Target, Ferredoxin-6: MAKITYIEHNGTEHVVDVPNGLTVMEGARDNNIPGIEADCGGACACSTCHVYVAEDWVEKLPAKEDMEEDMLDFAFEPNATQSRLTCQLRVTDALDGLVVKMPEKQI

Starting minibinder: SPLKAYLLHNIMFMETKPVFRRVKSGAARGMLPEVLREVRARVDGLLDYALRHGMSRAEFEEVRDRFMARFRGNAEKYQ

Computed backbone of the complex, before any changes:
């Protein structure tokens, strides 16, 4: 279980508990949090579940795989250090306190 | 329900990913016009799919044109 804060582009914060084994994207979907487009049928092959992770989390997360880096090139306004695809972030206790901010758009 | 623009964007990415990987590897250096023609042909091939799923031609063209501009901008970085 991890407590995750999702911040909409307008600054609205959503703090939810996400079970271990789900992705950060699924946490947003299951809690009806706007700003993440998660409808790729669970294939984990989308560039539209993009977020910016808080600076203090950048180095705590697993390294991006080549596939995630390719997909981020096609996301809206990617940031080389803070951008992640939430479908690639599997929740464990290590993510407790994670803060992410949604971009203005996903495409 | 109608096909959403962000879903089509993701499908276009998946359809063109092999071409983009050739660009990133350097295998297509100096061949940007040829690359863009190939990419355009692949994404244009999705028109019938988009229409069948309730997207108008105008909506398809908007998503396509945005995708093509992003592909071009990304590919130019490797020329």
């Amino acid at each position: 279980m991890a407590k995750i804060t999702y911040i909409e582009h307008n600054g609205t914060e959503h703090v939810v508990d996400v079970p271990n084994g789900l992705t950060v994207m699924e946490g947003a979907r299951d809690n009806n949090i706007p700003g993440i487009e998660a409808d790729c049928g669970g294939a984990c092959a989308c560039s539209t579940c993009h977020v910016y992770v808080a600076e203090d989390w950048v180095e705590k997360l697993p390294a991006k795989e080549d596939m995630e880096e390719d997909m981020l090139d096609f996301a809206f306004e990617p940031n080389a250090t803070q951008s992640r695809l939430t479908c690639q972030l599997r929740v464990t206790d290590a993510l407790d306190g994670l803060v992410v901010k949604m971009p203005e758009k996903q495409i | 329900s109608p096909l959403k623009a962000y879903l089509l964007h993701n499908i276009m990415f998946m359809e063109t990913k092999p071409v983009f990987r050739r660009v990133k590897s350097g295998a297509a250096r100096g061949m940007l016009p040829e690359v863009l023609r190939e990419v355009r042909a692949r994404v244009d091939g999705l028109l019938d799919y988009a229409l069948r799923h309730g997207m108008s031609r105008a909506e398809f063209e908007e998503v396509r044109d945005r995708f093509m501009a992003r592909f071009r901008g990304n590919a130019e970085k490797y020329q």

All structures and outcomes here are computed predictions that have not been checked by experiment.

## Mutant 1

If His9Asn were made in the starting binder, the first parent, binding would probably be severely compromised. His9, on helix 1, hydrogen-bonded to the backbone of target Phe74 and rested against target Ile107. The mutant could not be placed reliably, so it is only an inference that asparagine was too small to bridge them.

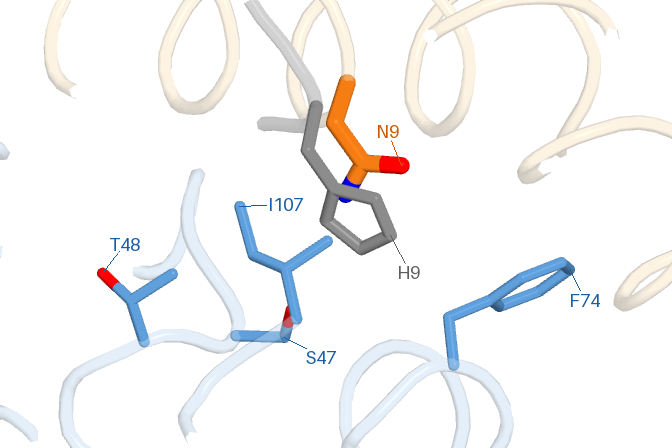
His9Asn near target Ser47, Phe74 and Ile107, with the old side chain gray, the new one orange and target residues blue. Here and below, any dashes link polar atoms that lie close in one sampled model; some don't hold up in repeat predictions, and the text doesn't count them.

## Mutant 2

If tested, Arg70Gln should come out far behind the parent. From helix 3, Arg70 lay against target Phe74 and hydrogen-bonded to the target backbone at Phe74 and Ala75. No dependable complex emerged with glutamine, suggesting that this particular parent relied on those bonds.

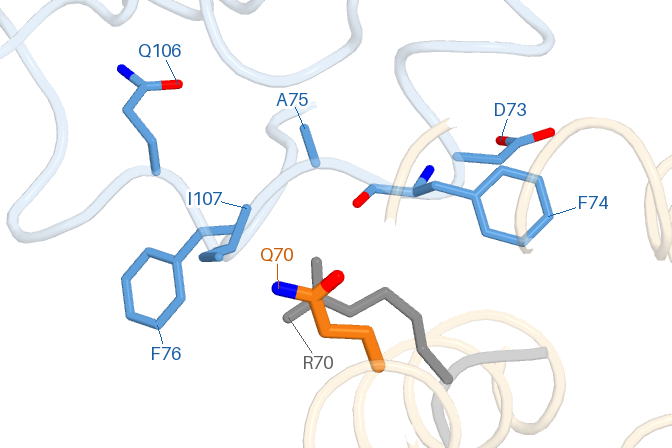
Arg70Gln near target Asp73, Phe74 and Ala75.

## Mutant 3

With Asn74His, the modelled association seemed to deteriorate sharply. Asn74, on helix 3, touched target Asp73 and hydrogen-bonded to its backbone. The bulkier histidine may not have fitted that geometry, but its binding mode was too uncertain to tell.

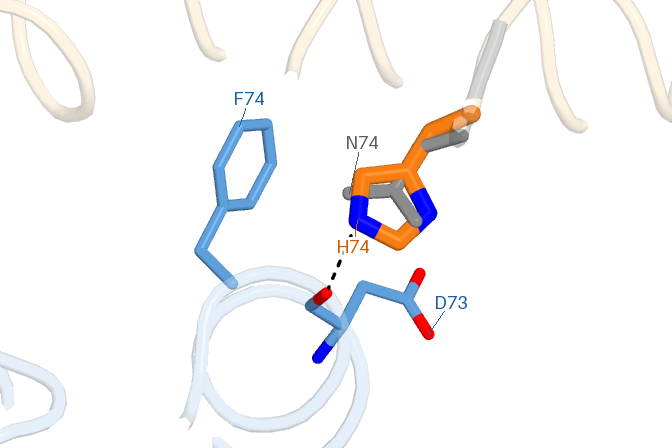
Asn74His beside target Asp73 and Phe74.

## Mutant 4

The call for His9Trp was that predicted binding went up greatly, and this became the parent. Tryptophan kept the contact with target Ile107 and hydrogen-bonded to target Ser47, where histidine had bonded to the target's Phe74 backbone. Binder Tyr6 lost its hydrogen bond to target Glu37 but gained packing against target Thr48 and Gln106. The larger indole probably filled the site better while still offering an NH donor.

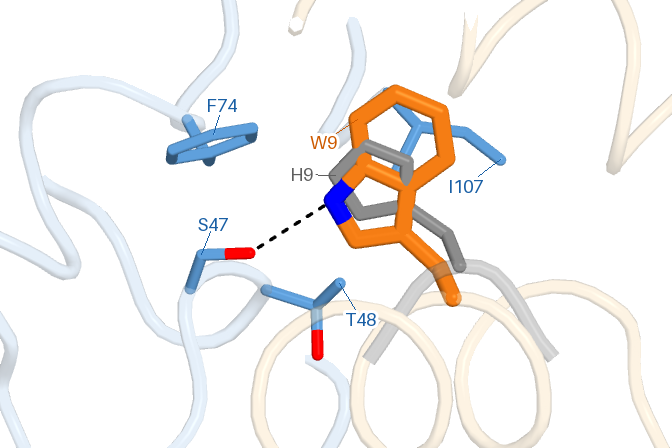
His9Trp among target Ser47, Thr48, Phe74 and Ile107.

## Mutant 5

Making Leu7Ile + Arg21Lys + Arg66Val + Arg70His would probably weaken binding badly. In the parent, Leu7 touched target Asp39 and Cys40, Arg21 paired with target Asp70, Arg66 grazed target Ile107, and Arg70 bonded to the target backbone. The mutant gave no trustworthy complex, so the loss could not be traced to one substitution.

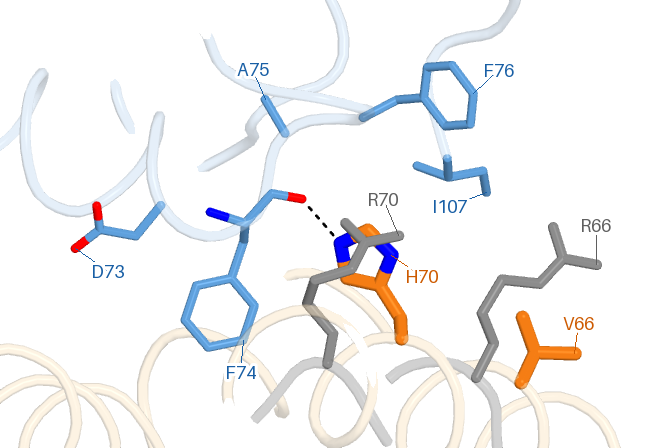
Arg70His and Arg66Val near target Phe74, Ala75 and Ile107.

## Mutant 6

Phe20Tyr should test ahead of the parent, and it was carried forward. The helix 1 ring still lay against target Asp73 and Phe74, but now also reached target Asp70 and hydrogen-bonded to Asp73. A hydroxyl likely suited this acidic edge because it added a donor without sacrificing aromatic packing. Meanwhile, the hydrogen bond to the target's Ile107 backbone passed from binder Arg70 to Arg66.

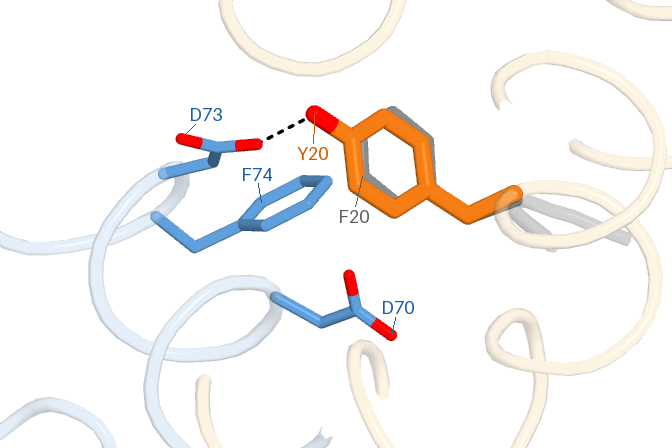
Phe20Tyr beside target Asp70, Asp73 and Phe74.

## Mutant 7

With Leu7Gln, predicted association seemed to hold, and the parent was kept. On helix 1, leucine's packing against target Asp39 gave way to a hydrogen bond with the same residue, apparently an even trade.

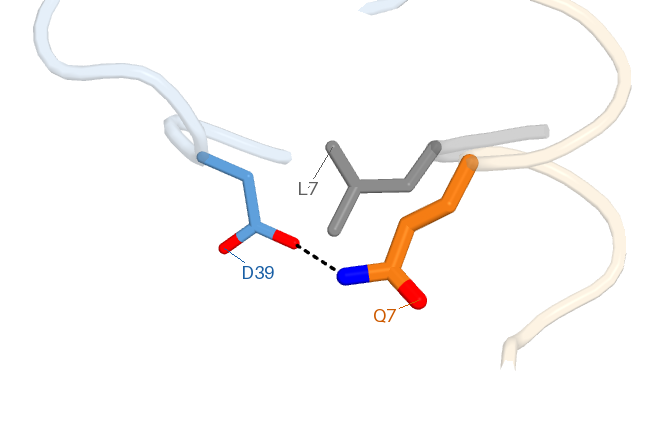
Leu7Gln beside target Asp39.

## Mutant 8

For Lys4Phe + Leu7Ser + Arg66Lys + Arg70Lys, predicted binding was flat. The binder's loop residue 4 lost its salt bridge to target Asp39, while Ser7 gained a hydrogen bond there, perhaps in compensation. Lys66 only brushed target Ile107, which arginine had bonded to. Lys70 still touched target Phe74 and bonded to the target backbone at Ala75, though no longer at Phe74.

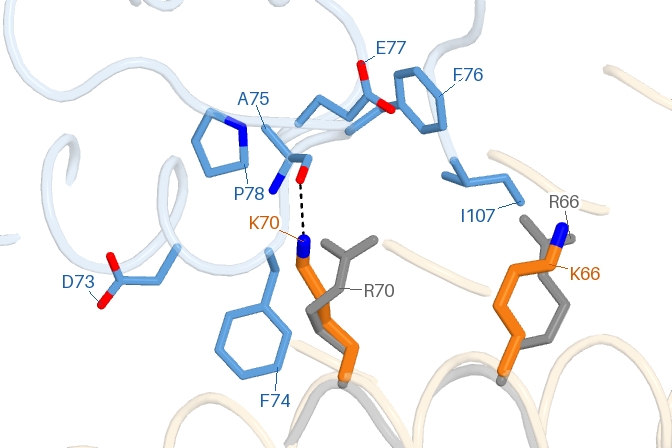
Arg70Lys and Arg66Lys near target Phe74, Ala75 and Ile107.

## Mutant 9

If Lys4Ile + Ala5Val + Lys24Gln + Phe71Met were made, binding would probably suffer. Lys24 had formed salt bridges with target Asp70 and Asp73, whereas glutamine only hydrogen-bonded to Asp70. The bridge from Lys4 to target Asp39 also went. Binder positions 5 and 71 kept similar contacts, so lost charge pairing was a plausible cause, though not an isolated one.

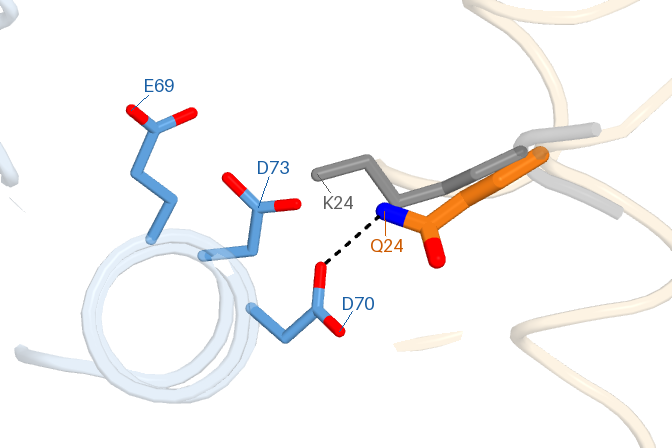
Lys24Gln near target Glu69, Asp70 and Asp73.

## Mutant 10

In a test, Phe13Asn + Lys17Phe + Arg21Tyr + Phe71Val should fall far behind the parent. Phe13 had covered target Asp70, Met71 and Phe74, but asparagine reached only Phe74. Phe17 took up that patch in place of lysine's contact with target Met67, and binder Val71 still met target Phe74. The salt bridge from Arg21 to target Asp70 disappeared, and binder Tyr20 lost packing. Moving the ring one turn along the helix apparently could not offset these losses.

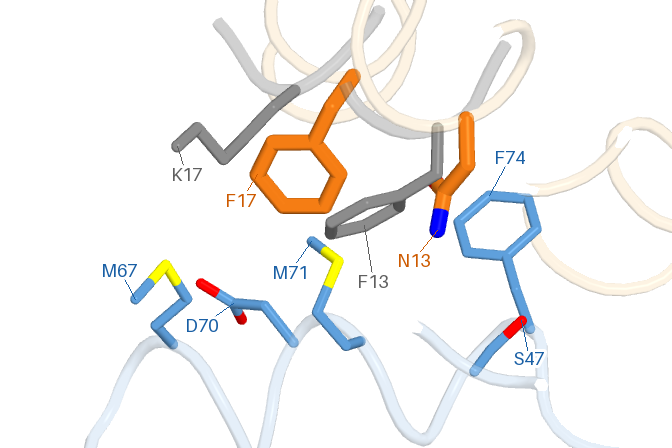
Phe13Asn and Lys17Phe near target Met67, Asp70, Met71 and Phe74.

## Mutant 11

With Tyr6Ala + Leu7Arg + Phe67Tyr + Arg72Glu, modelled association seemed unchanged. Ala6 still touched target Glu37 and Thr48 but not Asp39 or Ile107, and Arg7 hardly reached target Asp39. Tyr67 preserved the contact with target Phe74, while binder position 72 had no stable partner either way. The Tyr6 ring looked dispensable in this combination.

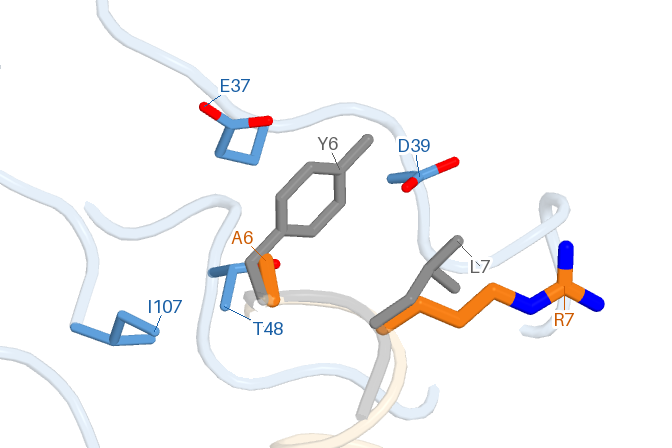
Tyr6Ala and Leu7Arg near target Glu37, Asp39, Thr48 and Ile107.

## Mutant 12

The prediction for Asn10Leu + Arg21Tyr + Arg70Val + Phe71Met was that binding went steeply down. Asn10 had sat against target Cys46 and hydrogen-bonded to target Ser47 and Thr48. Leucine, whose side chain cannot form such bonds, made no lasting contact. Tyr21 replaced the salt bridge to target Asp70 with a hydrogen bond and packing. Binder Val70 and Met71 both touched target Phe74, but arginine's backbone bonds were gone. Losing the Asn10 network was a likely contributor, though it was never tried alone.

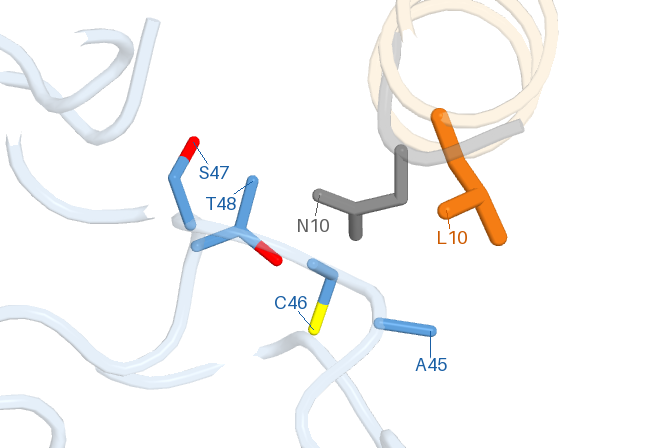
Asn10Leu beside target Cys46, Ser47 and Thr48.

## Mutant 13

If Arg70Val were made alone, binding would probably be about the same. Valine stayed against target Phe74 without bonding to the target backbone. This parent apparently could spare those bonds, which pointed to the other substitutions, or their combination with this one, in mutant 12.

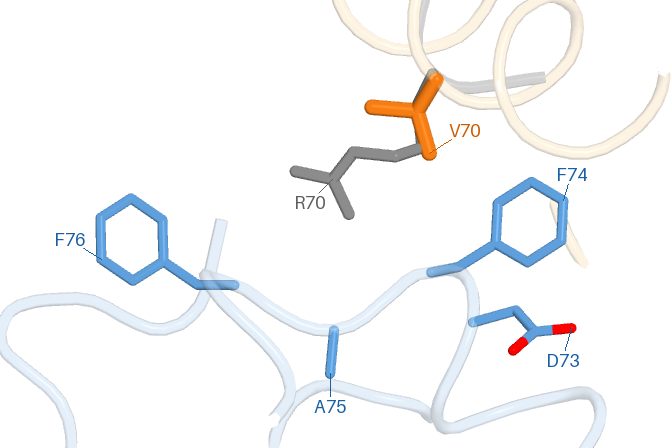
Arg70Val near target Phe74 and Ala75.

## Mutant 14

If tested, Tyr6Ala + Leu47Ala + Arg70Gln + Gln79Arg should come out level with the parent. Ala6 again kept only target Glu37 and Thr48, and binder positions 47 and 79 made no persistent contact. Gln70 touched target Phe74 and bonded to the backbone of target Asp73. The same substitution had been very costly in mutant 2, so perhaps Trp9 and Tyr20 had made the interface more forgiving.

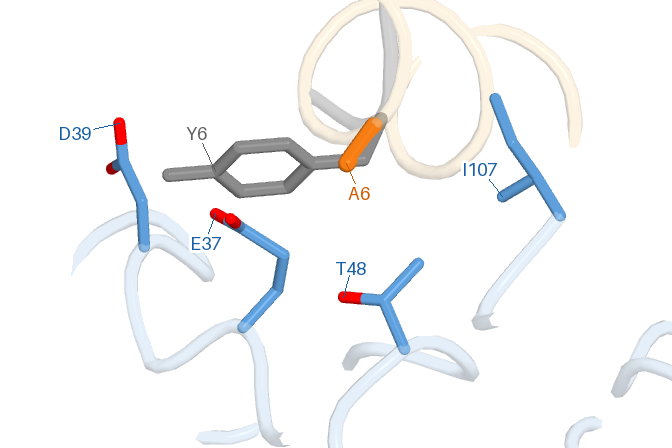
Tyr6Ala near target Glu37, Asp39, Thr48 and Ile107.

## Mutant 15

With Phe13Val + Tyr20Ile + Arg70Pro + Asn74Asp, computed association seemed to deteriorate drastically, and no credible binding mode remained. The substitutions removed rings that had met target Phe74, put proline in helix 3, and placed a negative charge where Asn74 had touched target Asp73. Any of these could have contributed.

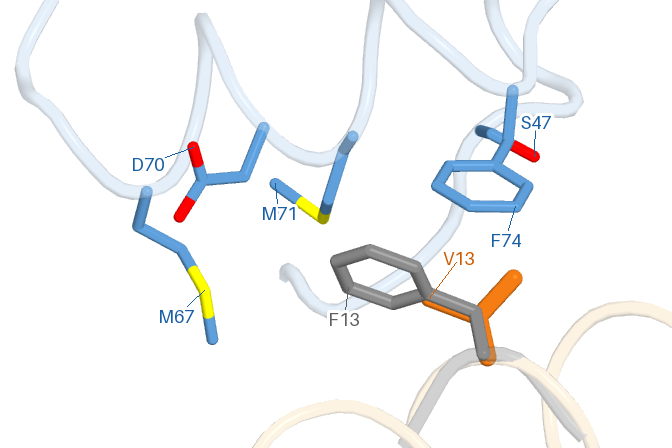
Phe13Val, overlaid on the parent's pose, near target Asp70, Met71 and Phe74.

## Mutant 16

For Ala5Glu + Tyr6Ala + Tyr20Phe + Arg70Gln, predicted binding was down. Ala6 and Gln70 behaved as in mutant 14, and Glu5, like alanine, only skimmed target Ile107. Phe20 lost the hydrogen bond to target Asp73 and the contact with target Asp70. That reversal of mutant 6 was the likeliest cause, although an extra glutamate near an acidic target might also have hurt.

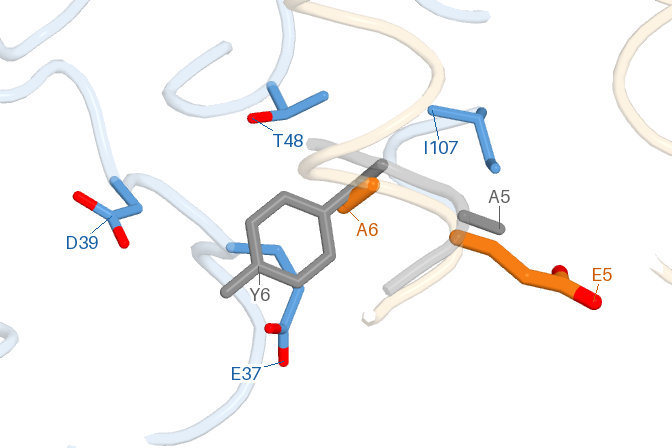
Tyr6Ala and Ala5Glu near target Glu37, Thr48 and Ile107.

## Mutant 17

Introducing Tyr6Ser + Arg66Tyr + Phe67Leu + Phe71Val would probably compromise binding heavily. Ser6 contacted only target Glu37, and Tyr66 touched target Ile107 without arginine's backbone bond. Leu67 lost target Phe74, although Val71 still reached it. Binder Trp9 and Asn10 also lost hydrogen bonding. Thinning the aromatic cluster around target Phe74 may have unsettled the wider interface.

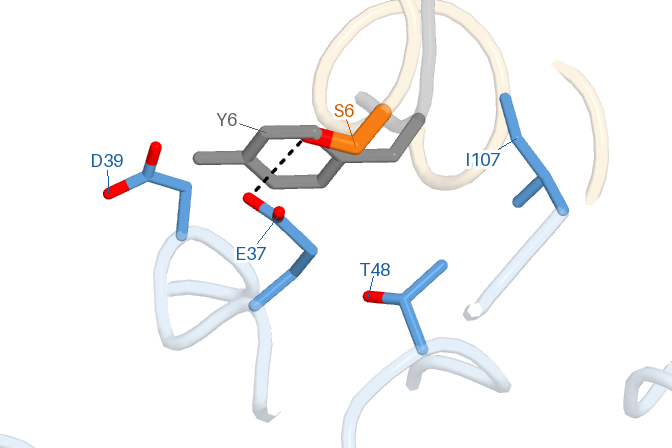
Tyr6Ser near target Glu37, Asp39, Thr48 and Ile107.

## Mutant 18

Trp9Val should test far behind the parent. In this parent, the tryptophan hydrogen-bonded to target Ser47 and the target's Phe74 backbone and leaned on target Ile107. Valine held none of these contacts, presumably lacking both the reach and the donor.

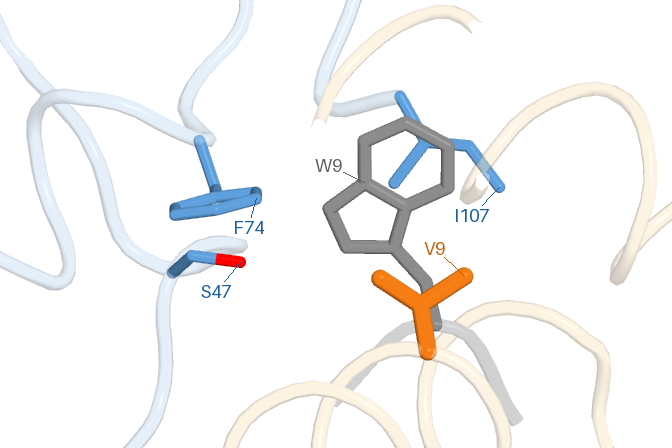
Trp9Val among target Ser47, Phe74 and Ile107.

## Mutant 19

With Lys4Ser + Leu7Gln + Lys17Leu + Arg66Leu, predicted association seemed to improve, and all four were kept. Ser4 gave up the salt bridge to target Asp39, but Gln7 hydrogen-bonded to that residue and nestled against it and target Gly41. Leu17 touched target Asp70 as well as Met67, which binder Phe13 now also reached. Leu66 stayed against target Ile107, whose backbone bond returned to binder Arg70. Since Leu7Gln alone had been neutral, better nonpolar packing around target Met67 was a reasonable explanation, but no single substitution could be credited.

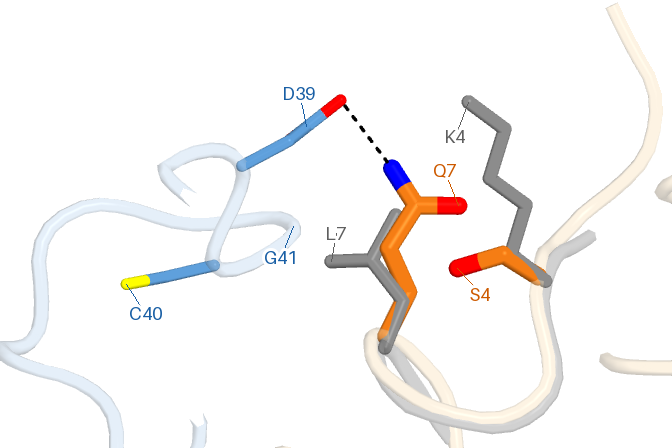
Leu7Gln and Lys4Ser near target Asp39, Cys40 and Gly41.

## What the predictions favor

Mutant 19 was the best design overall, predicted to bind far better than the start, with a confidently modelled interface. It carried Lys4Ser + Leu7Gln + His9Trp + Lys17Leu + Phe20Tyr + Arg66Leu.

Final sequence: SPLSAYQLWNIMFMETLPVYRRVKSGAARGMLPEVLREVRARVDGLLDYALRHGMSRAEFEEVRDLFMARFRGNAEKYQ

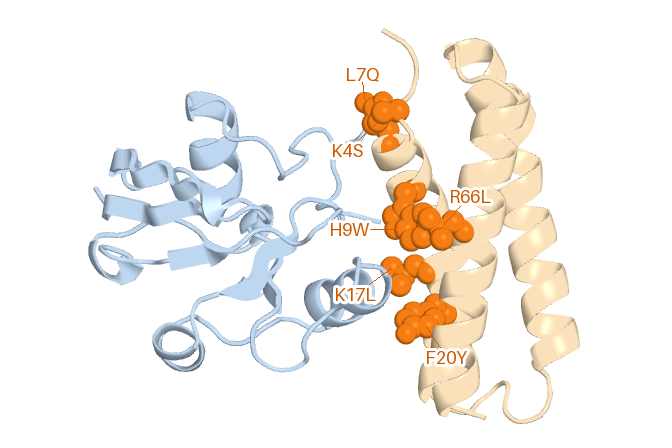
The final complex, with the target pale blue, the binder pale orange and side chains that differ from the start as orange spheres.

On binder helix 1, the clearest preferences are for aromatic side chains that also donate hydrogen bonds: Trp9 between target Ser47, Phe74 and Ile107, and Tyr20 at target Asp73. Combined substitutions give less direct support for a small amide at position 10 facing target Ser47 and Thr48, and for nonpolar Phe13 and Leu17 against the target helix around Met67. They also point to positive charges at binder positions 21 and 24, opposite target Asp70 and Asp73.

On helix 3, the predictions favor keeping Asn74 at the backbone of target Asp73 and, more tentatively, aromatic rings at binder positions 67 and 71 around target Phe74. Binder positions 4, 6, 7 and 66 accepted varied side chains, as did position 70 once Trp9 and Tyr20 were present. The changes to avoid in the binder are a small residue at 9, histidine at 74, and combinations that strip out the Asn10 hydrogen bonds, the rings around target Phe74 or the salt bridges to the target's acidic helix.